# Reading the interface between a nanobody and a phage Gp13 protein

The surface this nanobody covers is a stretch of helices, with neighbouring loops and strands, on a phage Gp13 family protein from Gammaproteobacteria. It mixes charged side chains, nonpolar patches and exposed backbone.

Target sequence: MLTVRRATAEDAVDMAPRLRQADLRELQAVGRKDPLESLLVGVNSPDPCYVAVDAQDKPQIIWGTCPSDEPYLGYVWMMATDAIKDHWVQILRETRPYLARIREHYRVLANAVHAENKVHIRWLKWAGFTFLSEFEHNGHRFYEFAKLIPLEGR

Starting nanobody (VHH): QVQLVESGGGMVQPGGSLRLSCAASGFTSKYYVDSWVRRAPGKGPEWVSVINSDGSKIYYADSVKGRFTISRDNAKNTLYLQMNSLKPEDTALYYCARYDVGGYGFQYKEHWGQGTQVTVSS

Residues are numbered sequentially along each chain, not by an antibody scheme. Nothing here is measured in a lab: a prediction model supplies both the structures and the outcomes. Each mutant is made from, and compared with, the best design so far, called the incumbent.

## CDR3 and the helix around target Glu37

Does changing binder Tyr99 to Arg raise predicted binding? This CDR3 tyrosine lies against target Glu37 and Val41 and hydrogen-bonds to the glutamate.

It doesn't; it lowers it sharply, and the starting design stays. The model cannot place the mutant reliably, so there are no new contacts to read. A charge suited to Glu37 may be a poor trade for a ring that covers the helix.

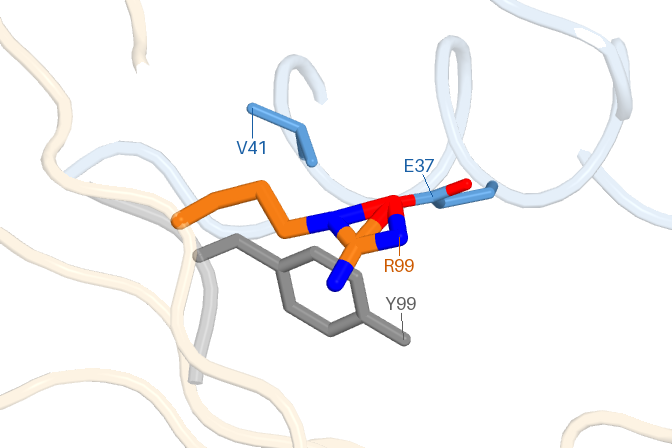
Binder Tyr99 to Arg beside target Glu37 and Val41, with the old side chain gray, the new one orange and target residues blue. These views use one predicted model apiece and draw its polar contacts as dashes; the text counts only contacts that most of the models share.

Can binder Tyr108 to Lys be regarded as beneficial? The tyrosine touches target Arg32, Ser38 and Val41, hydrogen-bonds to Glu37 and Ser38, and bonds to Arg32 through its backbone.

No, it is predicted to be highly detrimental and is dropped. Again no dependable arrangement emerges. A flexible lysine probably cannot replace the ring's broad surface.

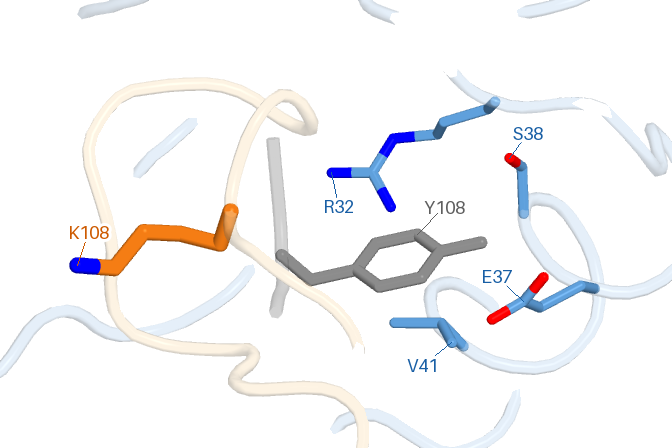
Binder Tyr108 to Lys, with target Arg32, Glu37, Ser38 and Val41.

## The middle of CDR3, with CDR2 alongside

After binder Val101 to Arg and Gln107 to Phe, how well does the nanobody bind? Val101 touches target Cys66, while Gln107 only grazes target Val30, Arg32 and His137.

Better than before, the model predicts, and both changes enter the incumbent. Arg101 keeps the Cys66 contact, and Phe107 settles among target Val30, Phe135, His137 and Phe142. Filling that largely aromatic patch is a plausible cause, although neither change is tested alone.

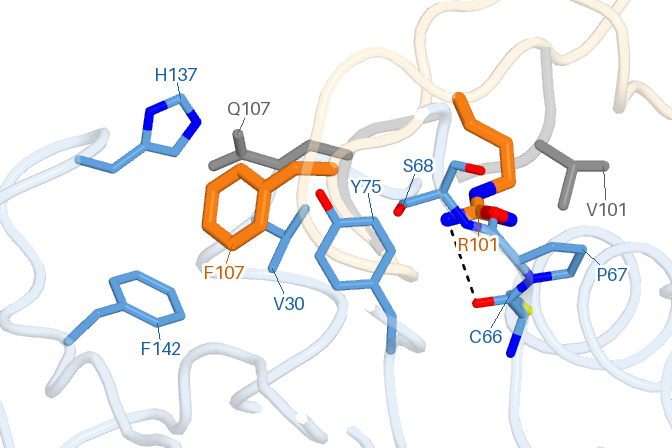
Binder Gln107 to Phe and Val101 to Arg, near target Val30, Cys66, His137 and Phe142.

Do binder Tyr59 to Met and Phe106 to Trp make a better or a worse binder? Tyr59, in CDR2, covers target Ala9, Val13 and Leu40. Phe106 meets target Leu27, Ser38, Trp77 and Met79, and its backbone bonds to Arg32.

A worse one, by prediction, so neither is kept. Met59 trades Val13 and Leu40 for target Val43 and Asn44, while Trp106 adds target Glu26 and Val30. Binder Trp47 loses contact with target Asp34 and Glu37, and binder Tyr108 loses its bond to Glu37. Either the missing ring at 59 or the bulkier one at 106 could be disturbing the fit.

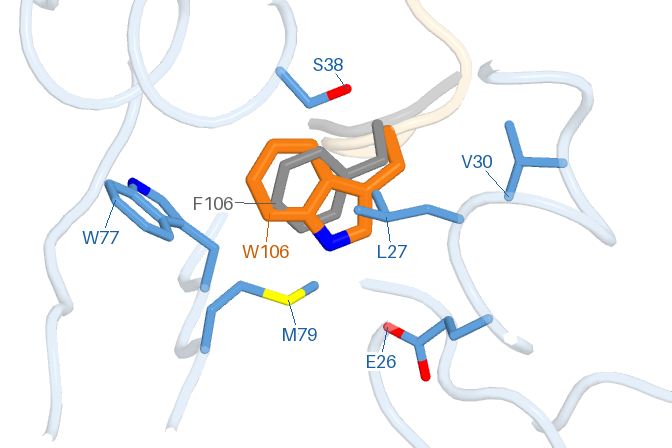
Binder Phe106 to Trp among target Glu26, Leu27, Val30, Ser38, Trp77 and Met79.

In what direction, if any, does binder Phe106 to Ile move binding? This change alone removes the ring lying against target Leu27, Ser38, Trp77 and Met79.

Upward in the model, and Ile106 is carried forward. It touches target Val30, Ala112 and Phe142, and its backbone bonds to Asn111 as well as Arg32. Binder Gly105 gives up its bond to Asn111, and binder Tyr108 its bonds to target Glu37 and Ser38. The smaller, branched side chain may let the loop sit comfortably enough to outweigh those losses.

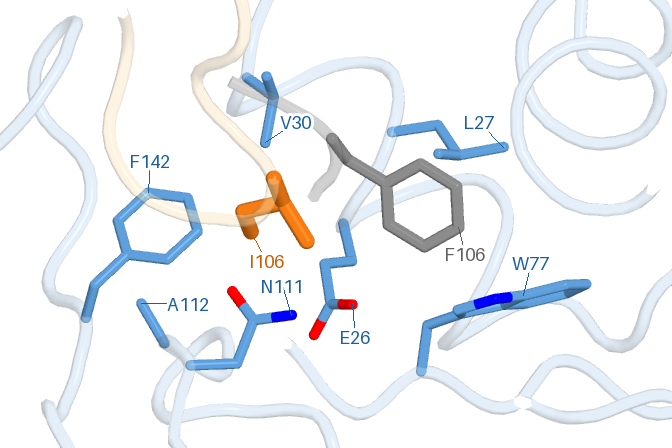
Binder Phe106 to Ile, with target Leu27, Val30, Trp77, Asn111, Ala112 and Phe142.

Do binder Arg101 to Phe and Phe107 to Val raise binding? The arginine touches target Cys66, and the phenylalanine occupies the patch of target Val30, Phe135, His137 and Phe142.

They don't; predicted binding falls, and the incumbent stands. Phe101 spreads over target Val41, Ser45, Pro46, Cys66 and Pro67, but Val107 touches only Cys66. Binder Ile106 also lets go of target Asn111 and Ala112. Emptying the aromatic patch probably costs more than the new ring supplies.

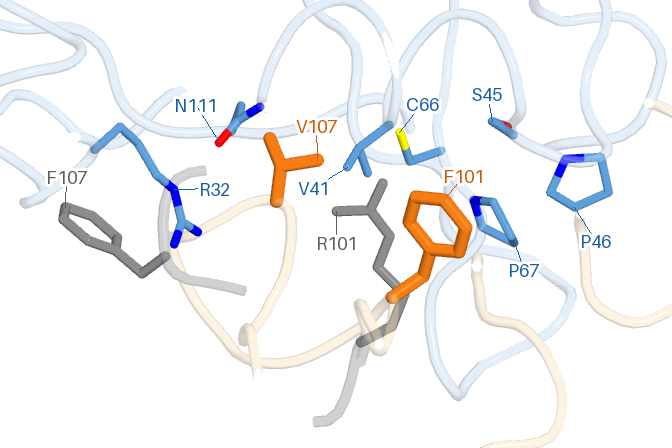
Binder Arg101 to Phe and Phe107 to Val, near target Arg32, Val41, Pro46, Cys66 and Pro67.

## CDR1 and CDR2

Is binder Tyr31 to Arg beneficial for engaging the target? In the incumbent, this CDR1 tyrosine rests on target Pro67 and Ser68.

No, the prediction is far worse, and Tyr31 stays. Arg31 keeps only Pro67, although CDR3 gains hydrogen bonds to target Ser38, Tyr75 and Asn111. Aromatic rings often sit well against proline, but the contacts do not explain so large a drop.

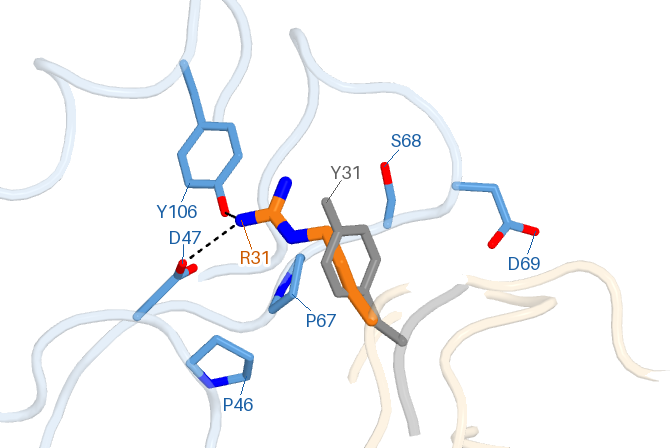
Binder Tyr31 to Arg beside target Pro46, Pro67, Ser68 and Asp69.

How well does the nanobody bind after its Ser29 to Arg and Lys57 to Ser changes? Ser29 hardly reaches target Asp69. Lys57 touches target Asn44 and Ser45 and hydrogen-bonds to the backbone of Val43, Ser45 and Asp47.

Much less well, by prediction, and both are discarded. Arg29 forms a salt bridge with Asp69, while Ser57 retains only Asn44. The likelier culprit is the loss of lysine's amino group, well suited to backbone carbonyls at a helix end, though the pairing leaves this unproven.

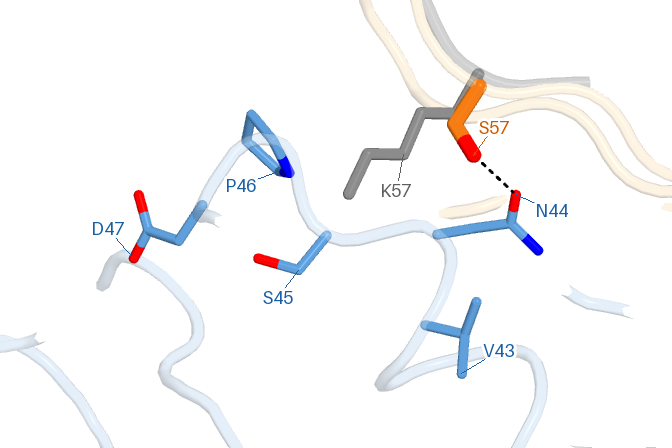
Binder Lys57 to Ser, with the target stretch from Val43 to Asp47.

Is the binder better or worse with its Ser29 to Tyr and Tyr59 to Leu changes? Ser29 sits at the fringe of target Asp69, and Tyr59 spans target Ala9, Val13 and Leu40.

It is computed to be far worse, so the incumbent holds. Tyr29 leans on Asp69, but Leu59 reaches only Ala9, and binder Trp47 and Tyr99 both lose target Glu37. Leucine, though nonpolar, may be too short for this patch; a cost from Tyr29 cannot be excluded.

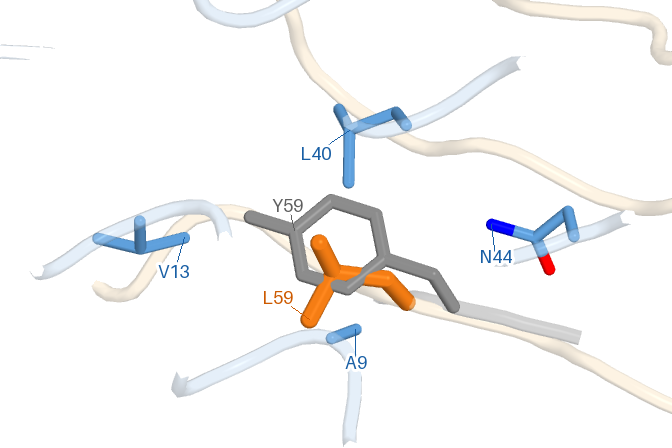
Binder Tyr59 to Leu, with target Ala9, Val13, Leu40 and Asn44.

## CDR3 from target Arg32 to Pro67

Which way, if any, do binder Tyr99 to Phe and Arg101 to Phe move binding? Tyr99 now touches target Glu37 and Val41 without a hydrogen bond, and Arg101 touches target Cys66.

Predicted binding moves upward, and this mutant becomes the incumbent. Phe99 keeps both contacts, Phe101 covers target Val41, Ser45, Cys66 and Pro67, and binder Tyr108 regains its bonds to target Glu37 and Ser38. The hydroxyl at 99 seems dispensable, and the ring at 101 may pay off with binder Phe107 still present, but the credit belongs to the pair.

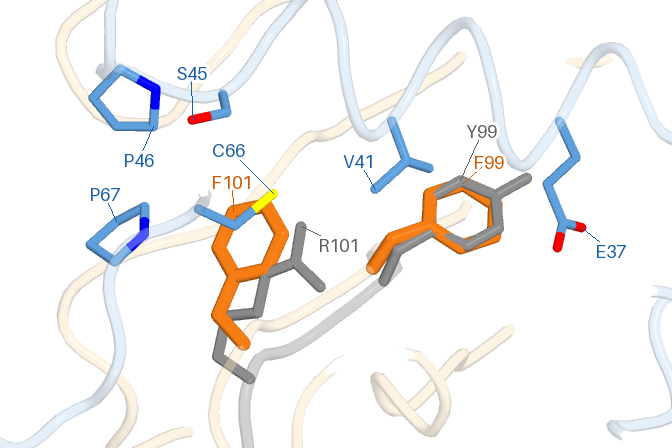
Binder Arg101 to Phe and Tyr99 to Phe against target Glu37, Val41, Ser45, Cys66 and Pro67.

Can binder Glu110 to His be counted as beneficial? The glutamate forms a salt bridge with target Arg32 but lies near the like charge of target Glu37.

No, it is strongly detrimental in the model and is not kept. His110 scarcely meets either residue, and binder Tyr108 loses its bond to Glu37. The salt bridge appears to be worth more than relief from the repulsion.

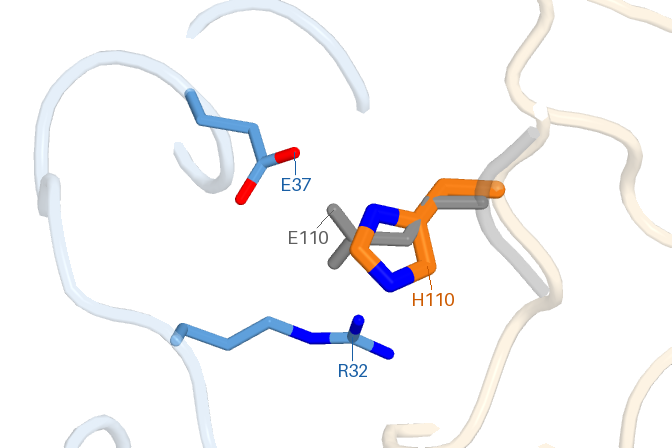
Binder Glu110 to His, with target Arg32 and Glu37.

After binder Ser29 to Arg and Gly105 to Phe, how well does the design bind? Ser29 only brushes target Asp69, as Gly105 does target Tyr75 and Asn111.

It is expected to bind about as well as before, so the incumbent remains. Arg29 makes a salt bridge with Asp69. Phe105 reaches target Val41, Gly42, Cys66, Trp77 and Met79 and bonds through its backbone to Asn111. However, binder Tyr104 and Ile106 lose their own bonds to Asn111, so gains and losses may cancel.

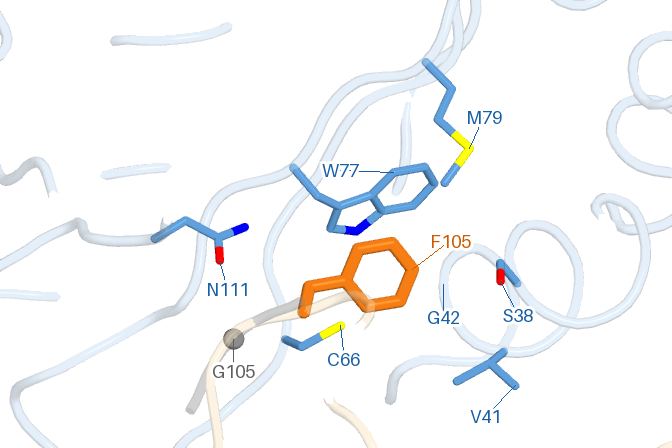
Binder Gly105 to Phe among target Val41, Gly42, Cys66, Trp77, Met79 and Asn111.

## The target helices under CDR2 and CDR3

Does binder Tyr59 to Arg yield a better or a worse binder? The tyrosine still bridges target Ala9, Val13 and Leu40.

A far worse one, the model says, and Tyr59 stays. Arg59 touches only Ala9, and binder Trp47 loses its hydrogen bond to target Asp34 and its contact with Glu37. Met, Leu and Arg all give up Val13 and Leu40, suggesting that this site needs the ring's shape and reach.

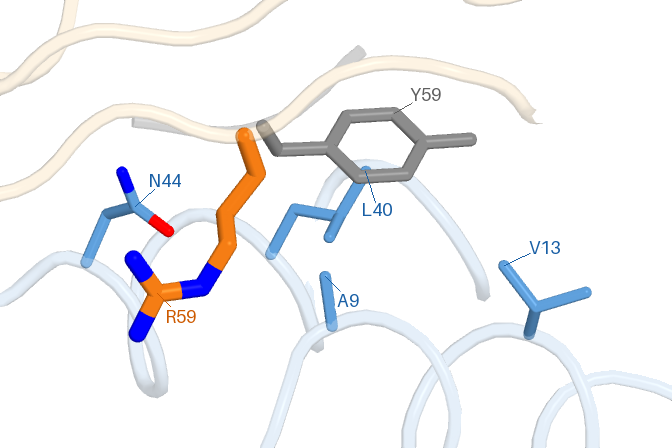
Binder Tyr59 to Arg, with target Ala9, Val13, Leu40 and Asn44.

Where, if anywhere, do binder Phe99 to Lys and Phe101 to Gly send binding? Phe99 lies on target Glu37 and Val41, and Phe101 on target Val41, Ser45, Cys66 and Pro67.

Steeply downward in the prediction, and neither is retained. Lys99 keeps its neighbours and adds a salt bridge with Glu37, while Gly101 leaves its patch bare. The charge pair apparently cannot make up for the lost rings, which fits the earlier result with arginine at 99.

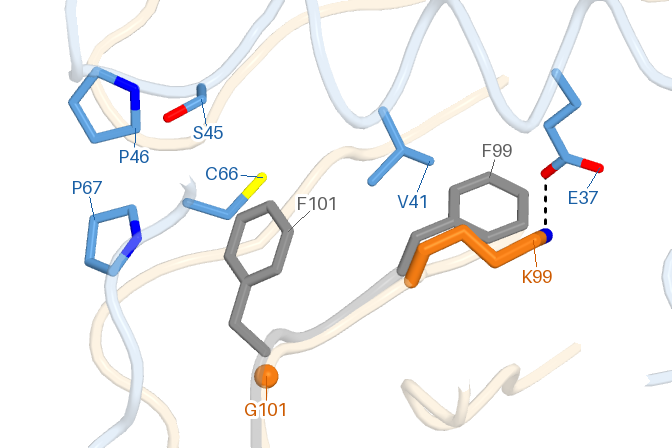
Binder Phe101 to Gly and Phe99 to Lys, near target Glu37, Val41, Ser45, Cys66 and Pro67.

## The target strands and the Asp69 loop

Do binder Phe101 to Val and Tyr104 to Phe raise binding? Phe101 covers the patch around target Cys66. Tyr104 touches target Tyr75, Asn111 and Glu144, hydrogen-bonding to Glu144 and the Asn111 backbone.

They don't; they lower modelled binding, and the incumbent is unchanged. Val101 only skims its patch, and Phe104 keeps just a faint contact with Tyr75. Both the smaller side chain and the missing hydroxyl could contribute.

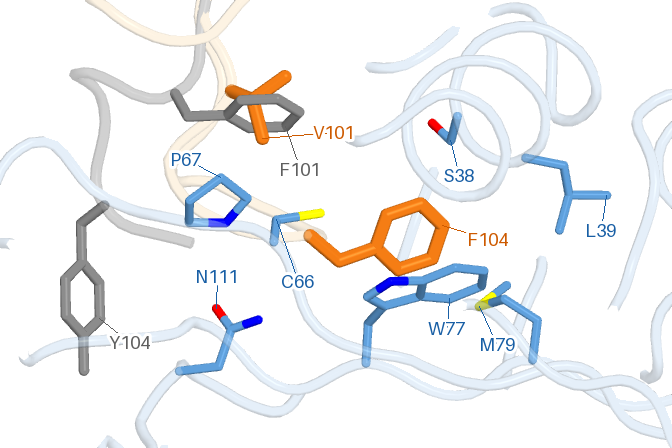
Binder Phe101 to Val and Tyr104 to Phe, with target Cys66, Pro67, Trp77, Met79 and Asn111.

Is binder Lys30 to Arg beneficial? This CDR1 lysine makes only glancing contact with target Asp69.

No, it is predicted to be inconsequential, and Lys30 stays. Arg30 gains backbone-mediated hydrogen bonds with Asp69, while binder Phe101 loses target Ser45. Polar contacts at this edge may offer little over contact with water.

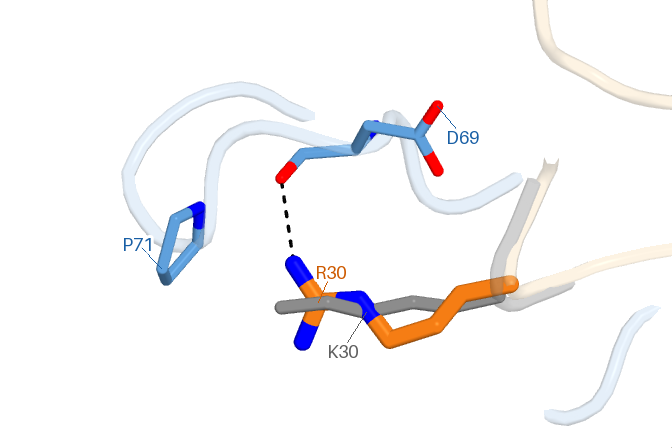
Binder Lys30 to Arg beside target Asp69 and Pro71.

## The whole interface

The best design overall carries Tyr99 to Phe, Val101 to Phe, Phe106 to Ile and Gln107 to Phe. It is predicted to bind far better than the start, with a confidently modelled interface.

Final nanobody: QVQLVESGGGMVQPGGSLRLSCAASGFTSKYYVDSWVRRAPGKGPEWVSVINSDGSKIYYADSVKGRFTISRDNAKNTLYLQMNSLKPEDTALYYCARFDFGGYGIFYKEHWGQGTQVTVSS

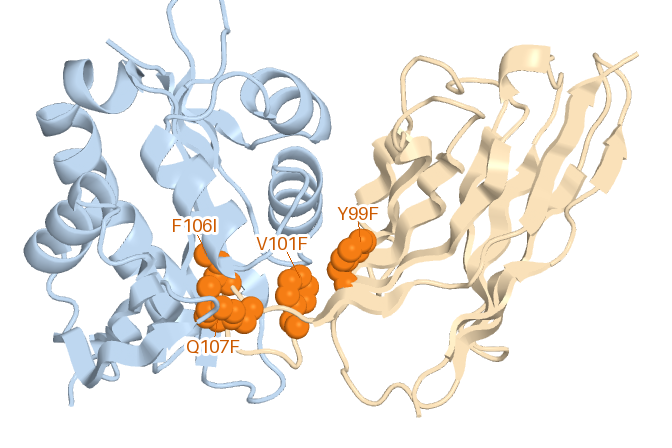
The final complex, with the target pale blue, the binder pale orange and side chains that differ from the start as orange spheres.

What does this target want from a binder?

In CDR3, the predictions favor nonpolar rings at 99 and 101, over target Val41 and Cys66, and at 107, against target Val30, Phe135, His137 and Phe142. The support for those phenylalanines comes from paired changes. At binder 106, a single change favors compact isoleucine over phenylalanine.

Around that core, the predictions favor keeping binder Tyr31 on target Pro67, Tyr59 across target Ala9, Val13 and Leu40, and Tyr108 beside target Glu37 and Ser38. They also favor Glu110 paired with target Arg32 and, less directly, Lys57 bonded to the target backbone and Tyr104 to target Glu144.

They argue against positive side chains in place of the rings at binder 31, 59, 99 and 108, even with an acidic target residue nearby, and probably against shrinking 101 or 107. Extra contacts with target Asp69 bring no evident predicted gain.